Q: What surface of the target does this binder cover?

A: The target is ribosomal RNA small subunit methyltransferase E from Microthrixaceae. The binder, an 88-residue minibinder with two helices, lies across a target helix rich in charged residues and the neighbouring loops and strands. All structures and binding changes here are computed predictions, not measurements.

Q: The target sequence is: MNLVGPPTDLVAHALVDSLGALAADDELTRHLWTARRLKAGTAVSVTDGAGSWRLARLGAPGELIPDGAVQSVATPDPVSVAFAPVKGERPEWCVQKLTEVGVDRIVVLQTDRSVVRWKGDRGRGQVAKLARVAKAALEQCRRVWLPTIVGPCTLDELIGSVESVTDLVVDRPWVRADGSGRQASTEDRSLLIGPEGGFTPREQSLVTEAISLGPHVMRAETAAMVGGAQLVALREYGERGDHGELSSGVTLH

The starting binder, our first template, is: MSKKEKEREEIIRKLERILEAIKRAMRQLDKLMKEFEKDMKKSDDDDDDDDDDDEKDVLEHDLFAIKLAARRLERKVEEFEEAMEKLQ

Here is the predicted structure of the unmutated complex.
């Protein structure tokens, strides 16, 4: 079966609970029929957020009618970005853009130098709200694999147990964004973005590898988006295997 | 070893890798279910918490995470079935 995503020229793409028992929940119904005023018969695509999608048509408000077979997209080799929320910045923007550029796992980090402290249930509530931002971004950018939003967690929690906080893969170790770091390679998949004050020496001892995202200083949210996009692009070039200079740098012709 | 035996050996190694991925997915699902149970207990025991929106958002997020993990596990089982068919 083809591993092709949904058409990008349909008027809507929506996350649904089941591809077999299609229905729009109240929120989706208000969005498609009320706010956007889409009519019965309109072609859309729907996804379960877990790699599968199908064509559908709108019926009466709330009604989604199957209009094609279920298709699946292979699980990507995941790209992960961890960032610390920064006072005066909007983590929602960061999650939205990381979703749009193709990042698969987003970790909300609590660092030694974080000024923003998301404590206990309130921190988990903030992360849950960010997951709703990722859902909306997935619908806009036509993805079929919903990125995972994890946290809040410390660097110790993230690094100390691969199985306890996330299913982030041991065979793709974390690297820090650092101006003095090496060039990123096609094997890099997991990027840490520190707060404005950077990582402490203690934190740097937990993750000794670093990559440079470019020659200029970036705000944390910019670094997250740029770094995520670079790793996604490098993954695609590495999977193609037809560019001889990939291992020597990111200059691609 | 014959060429057919090498091909079957490669398929068996692929099955072993998929089985390990299934085991990892099961552990993730178990962890997510335990987190949901913990969050439910906090909701019951915290009678002076007046931020009901945060508690509802956390439980909804936990439930969605469980649903997604279960779907990913199902996809890995489907991959296992497909690889099994190639042994025949």
């Amino acid at each position: 079966m083809n591993l092709v995503g949904p058409p990008t020229d349909l008027v809507a793409h929506a996350l649904v609970d089941s591809l077999g028992a299609l229905a729009a929940d109240d929120e989706l119904t208000r969005h498609l029929w009320t706010a956007r005023r889409l009519k019965a018969g309109t072609a859309v695509s729907v996804t379960d957020g877990a790699g599968s999608w199908r064509l559908a048509r709108l019926g009466a408000p709330g009604e989604l009618i199957p209009d094609g077979a279920v298709q699946s997209v292979a699980t990507p080799d995941p790209v992960s970005v961890a960032f610390a929320p920064v006072k005066g910045e909007r983590p929602e923007w960061c999650v939205q853009k990381l979703t749009e550029v193709g990042v698969d796992r987003i970790v909300v980090l609590q660092t030694d130098r974080s000024v923003v402290r998301w404590k206990g249930d309130r921190g988990r509530g903030q992360v849950a709200k960010l997951a709703r931002v990722a859902k909306a971004a997935l619908e806009q950018c036509r993805r079929v694999w919903l990125p995972t939003i994890v946290g809040p967690c410390t660097l110790d929690e993230l690094i100390g147990s691969v199985e306890s906080v996330t299913d982030l893969v041991v065979d793709r170790p974390w690297v820090r964004a650092d101006g003095s770091g090496r060039q990123a390679s096609t094997e890099d998949r997991s990027l840490l973005i520190g707060p404005e004050g950077g990582f402490t020496p203690r934190e740097q001892s937990l993750v000794t590898e670093a990559i440079s995202l470019g020659p200029h200083v970036m705000r944390a949210e910019t670094a997250a988006m740029v770094g995520g996009a670079q790793l996604v692009a490098l993954r695609e070039y590495g999977e193609r295997g037809d560019h001889g200079e990939l291992s020597s740098g990111v200059t691609l012709h | 070893m014959s060429k057919k035996e090498k091909e079957r050996e490669e398929i068996i190694r692929k099955l072993e890798r998929i089985l390990e991925a299934i085991k990892r997915a099961m552990r993730q699902l178990d962890k997510l279910m335990k987190e949901f149970e913990k969050d439910m207990k906090k909701s019951d025991d915290d009678d002076d918490d007046d931020d009901d929106d945060d508690e509802k958002d956390v439980l909804e997020h936990d439930l969605f995470a469980i649903k997604l993990a279960a779907r990913r596990l199902e996809r890995k089982v489907e991959e296992f079935e497909e690889a099994m068919e190639k042994l025949q």

Binder Glu60 grazes target Arg132, while binder Arg71 forms a salt bridge with target Asp48 and contacts Ala50 and Ser52. Does binding go down after E60Q/R71Y?

A: Yes, predicted binding goes down. No reliable pose emerges. Losing the salt bridge may matter, but the two substitutions cannot be separated.

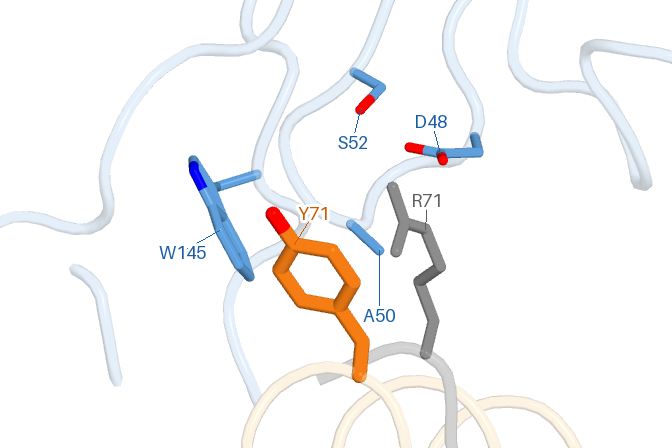
R71Y beside target Asp48, Ala50 and Ser52, with the old side chain gray, the new one orange and target residues blue. These views use one predicted model apiece and draw its polar contacts as dashes; a bond that most other predictions lack is treated as absent in the text.

Q: Binder Asp57 only brushes target Ala128, Lys129 and Arg132. Would D57A/E60Y be a stronger or weaker candidate?

A: Neither; it is predicted to be about equivalent. Its placement is uncertain, but the result suggests that neither acidic side chain is essential.

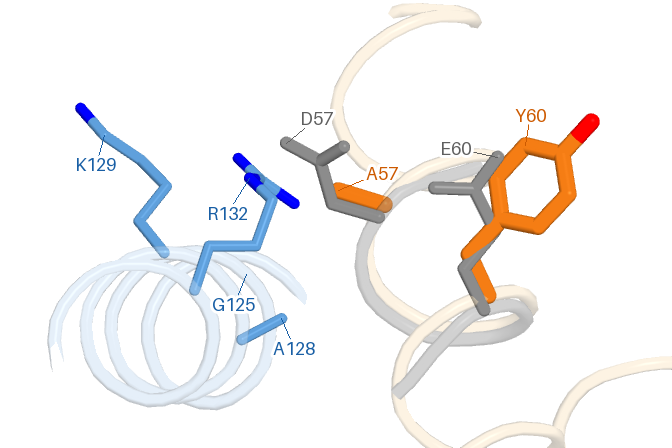
D57A/E60Y near target Ala128, Lys129 and Arg132.

Q: Binder Glu35 and Val58 rest against target Arg124, Glu35 with a salt bridge, and binder Arg75 hydrogen-bonds to the target's Ala50 backbone. Does E35P/V58A/E60K/R75D improve or spoil binding?

A: It spoils predicted binding, and the new contacts are unresolved. Proline may disrupt the first helix, though any of the four substitutions could contribute.

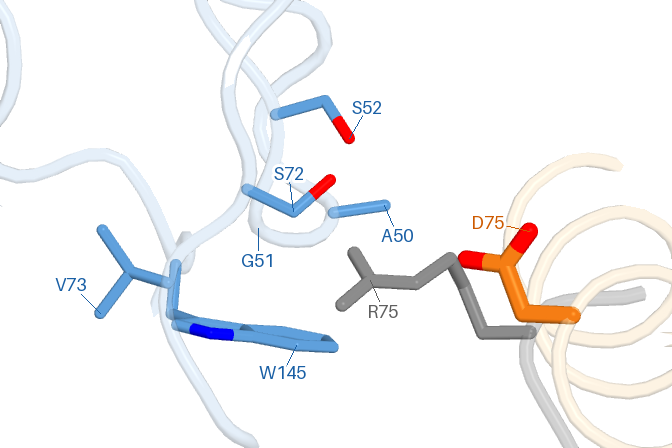
R75D, with the variant laid onto the template's pose, near target Ala50, Val73 and Trp145.

Q: Binder Lys67 pairs with target Asp17, and binder Arg72 hydrogen-bonds to target Thr148 and the Leu146 backbone. Is K67Q/R72E stronger or weaker than the template?

A: Weaker in the prediction, with no dependable pose. Glutamine lacks the charge for a salt bridge and glutamate cannot donate those hydrogen bonds, so either loss might explain it.

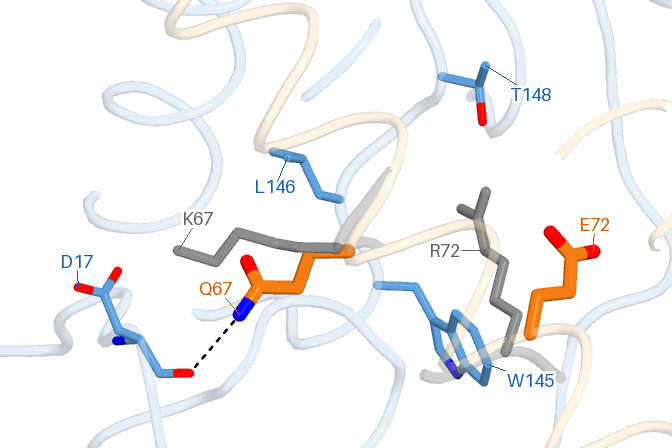
K67Q/R72E with target Asp17, Leu146 and Thr148.

Q: What does R71E alone do to affinity, replacing the arginine that pairs with target Asp48?

A: It lowers computed affinity. The geometry is uncertain, but a negative charge would probably be repelled by target Asp48 and nearby Asp17.

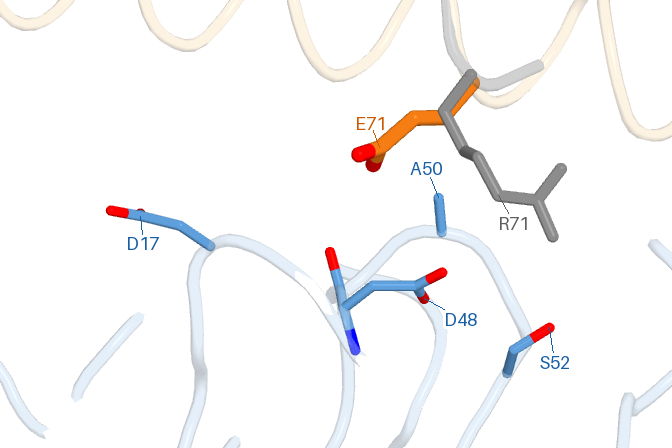
R71E among target Asp17, Asp48, Ala50 and Ser52.

Q: R75K replaces the arginine bonded to the target's Ala50 backbone. Does binding drop?

A: No, it is predicted to stay about level. Lysine cannot be placed with confidence, though as another long, positive hydrogen-bond donor it may serve similarly.

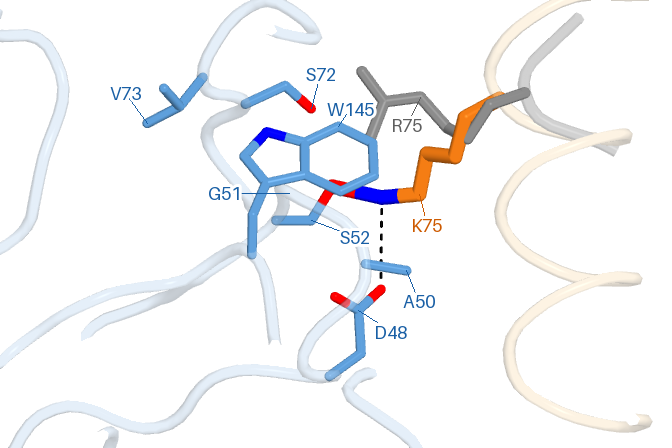
R75K near target Ala50, Gly51, Val73 and Trp145.

Q: Would D57L, replacing the aspartate that skims the target helix, make a stronger or weaker candidate?

A: Stronger, the prediction suggests, and it becomes the template. Leu57 packs against target Ala128 and Lys129, probably because a nonpolar side chain suits alanine's methyl group and lysine's hydrocarbon stem. Binder Arg71 also trades its bond to target Ser52 for contacts with Asp17, including a salt bridge.

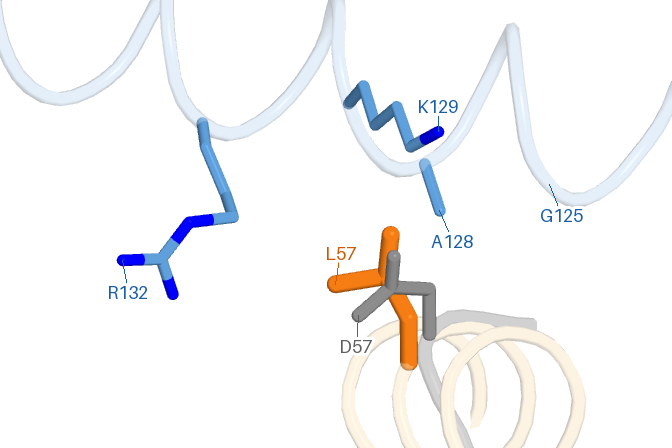
D57L beside target Gly125, Ala128, Lys129 and Arg132.

Q: D39Q/L57D replaces that leucine and binder Asp39, which pairs with target Arg124. Does it help or harm binding?

A: It harms modelled binding. Gln39 and Asp57 make only glancing contact with the target. The lost leucine packing probably matters, and the lost salt bridge may add to the cost.

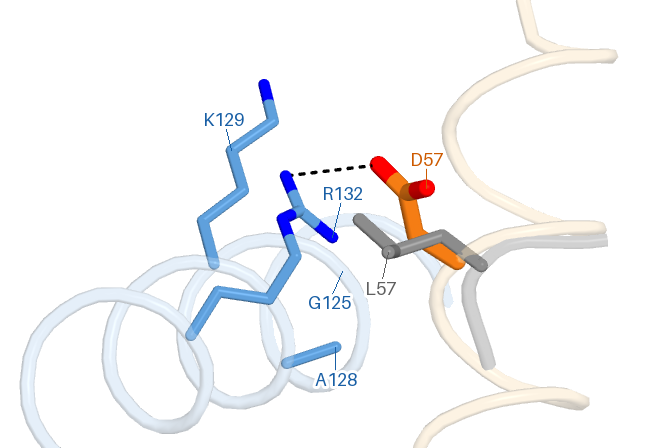
L57D beside target Ala128, Lys129 and Arg132.

Q: Binder Leu68 nestles against target Gly49, Ala50 and Leu146. Is L68K stronger or weaker than the template?

A: Far weaker, by prediction, and without a trustworthy pose. The likely problem is burying a charge in a nonpolar patch.

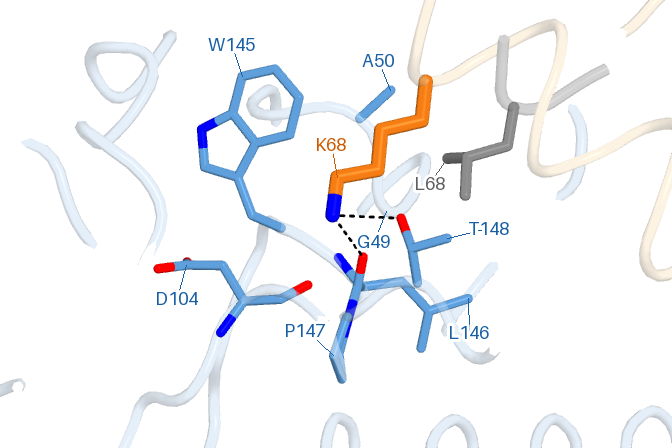
L68K with target Gly49, Ala50, Trp145 and Leu146.

Q: What does L57W do to affinity, enlarging the residue that sits on target Ala128 and Lys129?

A: It lowers predicted affinity. Trp57 lies against target Arg132 instead, and although binder Glu60 gains a salt bridge there, binder Leu68 loses target Gly49. The ring may be too bulky for leucine's spot.

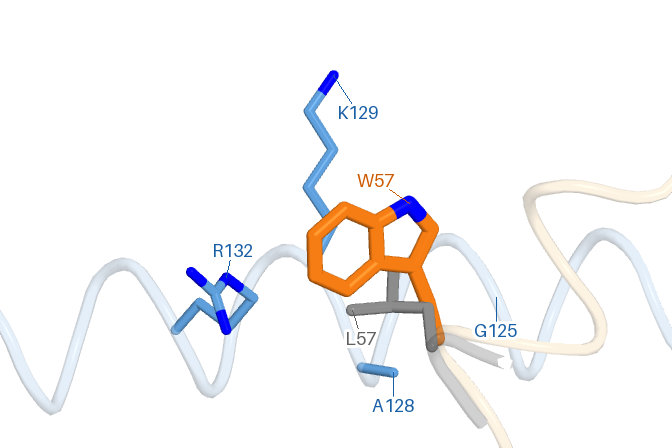
L57W near target Ala128, Lys129 and Arg132.

Q: Binder Lys31 and Arg72 hydrogen-bond to the target backbone at Glu163 and Leu146, respectively. Binder Glu35 pairs with target Arg124, and binder Glu79 bonds to target Thr75. Does K31N/E35R/R72K/E79D improve or spoil binding?

A: It greatly improves predicted binding, and all four substitutions enter the template. Lys72 keeps the backbone bond and adds packing against target Ala50 and Trp145. Asp79 retains target Thr75, Asn31 grazes target Thr166, and Arg35 lies against target Arg124 despite their like charges. The added packing may help, but these contacts do not fully explain so large a gain, and no substitution is isolated.

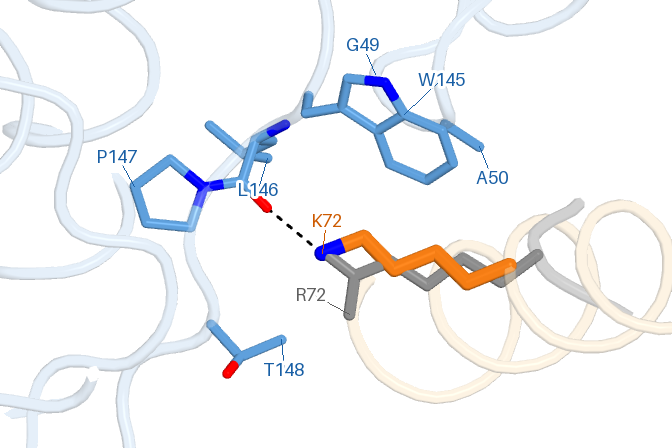
R72K with target Ala50, Trp145, Leu146 and Thr148.

Q: Binder Asp62 pairs with target Arg124, and binder Arg75 now contacts target Trp145 and the Val73 backbone. Binder Lys76 brushes target Thr75, the partner of Asp79. Does binding fall after D62E/R75L/K76M/D79S?

A: Yes, computed binding falls, and the pose shifts. Glu62 keeps the salt bridge and Leu75 still touches target Trp145, but the bond to target Val73 goes, and Met76 and Ser79 find no stable partner. Binder Phe64 and Leu68 also lose some packing. Together these losses may account for the decline.

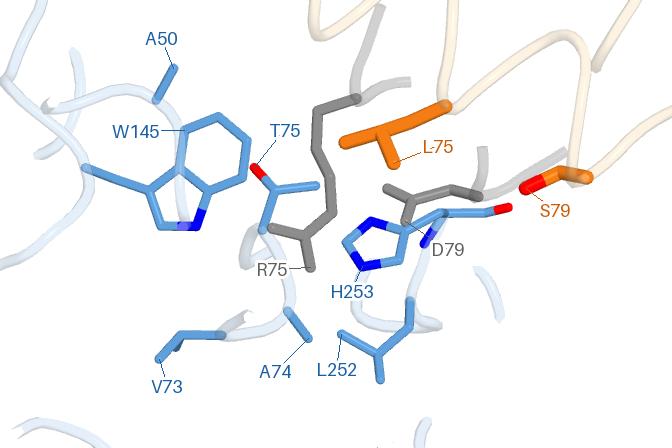
R75L/D79S near target Val73, Thr75 and Trp145.

Q: Binder Arg24 leans on target Val169. Would R24N be a stronger or weaker candidate?

A: Neither; it looks equivalent in the prediction, and the template keeps arginine. Asn24 also touches target Val169, so that contact apparently needs no positive charge.

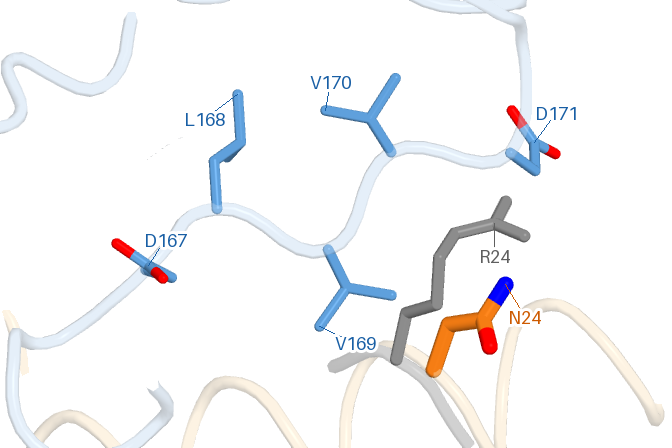
R24N beside target Asp167, Val169 and Asp171.

Q: Binder Glu20 has no lasting contact, while Asn31 and Lys67 graze target Thr166 and Asp17, respectively. Binder Arg71 pairs with target Asp17 and bonds to the backbone there and at Asp48. Does E20Q/N31R/K67R/R71L help or harm binding?

A: It harms predicted binding. Gln20 stays uninvolved, and Arg31 and Leu71 touch only lightly. Arg67 gains a salt bridge and backbone bond to target Asp17, which may be too little to replace the network around binder Arg71.

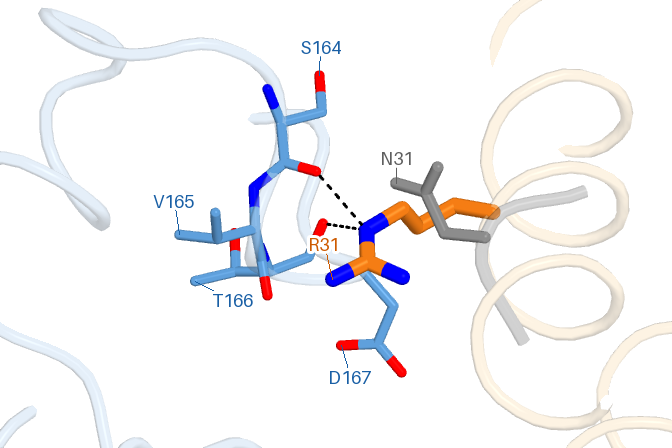
N31R near target Ser164, Val165, Thr166 and Asp167.

Q: Binder Glu20 and Phe36 lack steady partners, Lys72 contacts target Ala50, Trp145 and Leu146, and binder Asp79 bonds to target Thr75. Is E20R/F36H/K72R/D79E stronger or weaker than the template?

A: Weaker, as modelled. Arg20 and His36 remain without partners, and Glu79 keeps the hydrogen bond. Arg72 bonds to target Leu146 and Thr148 but lacks lysine's packing. That fits a preference for lysine, although F36H could also disturb the binder's own fold.

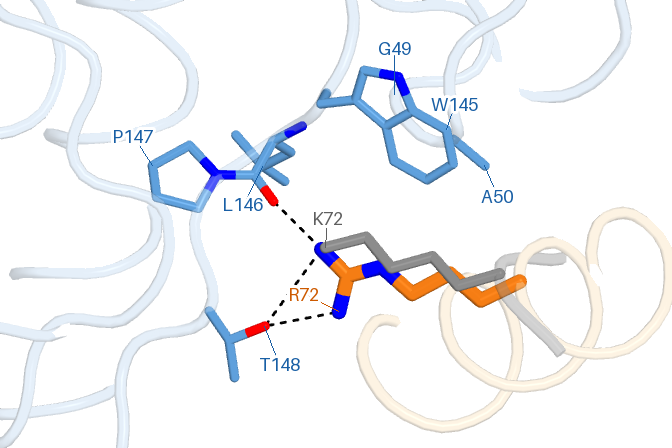
K72R with target Ala50, Trp145, Leu146 and Thr148.

Q: Binder Arg27 has no firm contact here, whereas Arg71 holds target Asp17 and Asp48. What does R27L/R71F do to affinity?

A: It lowers expected affinity sharply. Leu27 just reaches target Glu163. Phe71 rests on target Ala50 without arginine's polar bonds, and binder Leu68, Lys72 and Arg75 each lose a contact, though Leu68 gains another. Losing Arg71 is the likelier cause, since every variant replacing it fares worse.

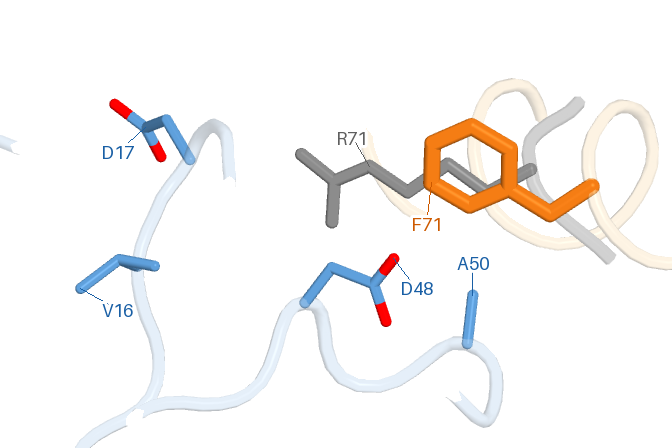
R71F beside target Val16, Asp17, Asp48 and Ala50.

Q: Binder Gln28 skims target Arg105, and binder Arg35 sits against the likewise positive target Arg124. Does binding go down after Q28E/R35Q?

A: No, predicted binding goes up, and both substitutions are kept. Glu28 forms a salt bridge with target Arg105, and Gln35 packs against target Arg124 and Val165. Binder Asn31 and Lys34 also gain contact with target Val165, while binder Lys42 loses its salt bridge to target Asp121. The new charge pair and the relieved repulsion may both contribute.

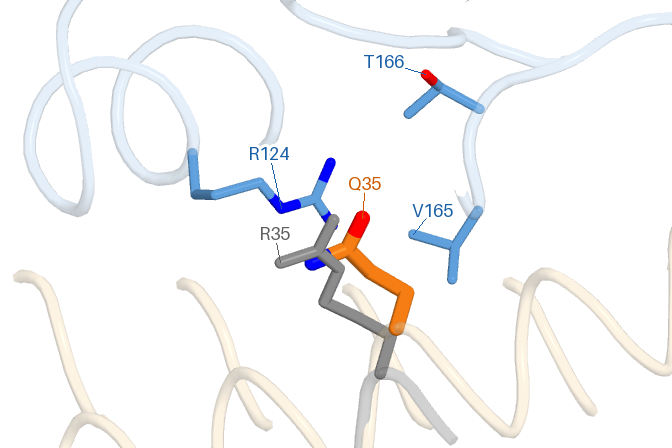
R35Q with target Arg124, Val165 and Thr166.

Q: Which design is best overall?

A: That last variant, predicted to bind far better than the start. It carries Q28E/K31N/E35Q/D57L/R72K/E79D, and its interface is modelled with confidence.

Its sequence is: MSKKEKEREEIIRKLERILEAIKRAMRELDNLMKQFEKDMKKSDDDDDDDDDDDEKLVLEHDLFAIKLAARKLERKVEDFEEAMEKLQ

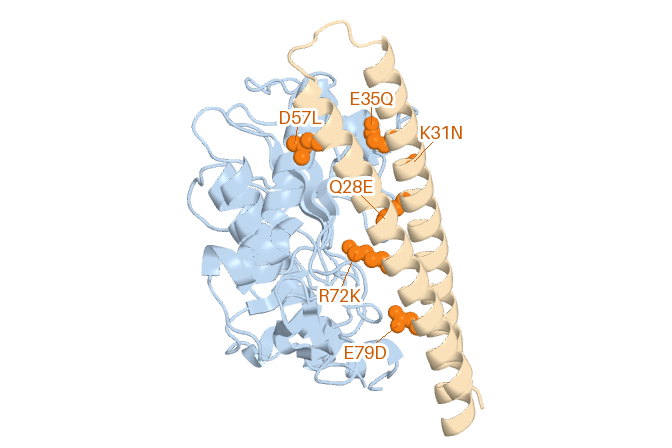
The whole final complex, with the target pale blue, the binder pale orange and side chains that differ from the start as orange spheres.

Q: What does this target want from a binder?

A: The predictions favor nonpolar packing along the binder's second helix: Leu57 on target Ala128 and Lys129, and Leu68 on target Gly49 and Leu146. Binder Phe64, never varied, lies between them on target Leu15 and Leu146.

Beside that patch, they favor long, positive hydrogen-bond donors that reach the target backbone. Arginine at binder position 71 is best supported, facing target Asp17 and Asp48. Lysine appears to suit position 72, and either arginine or lysine position 75.

Elsewhere they favor acidic residues facing target arginines, with binder Glu28 at Arg105 and binder Asp39 and Asp62 at Arg124, plus neutral amides at binder positions 31 and 35. That evidence comes from combined substitutions, so it is less certain.

The changes to avoid are lysine at binder position 68, aspartate or bulky tryptophan at 57, and acidic, aromatic or nonpolar replacements for Arg71.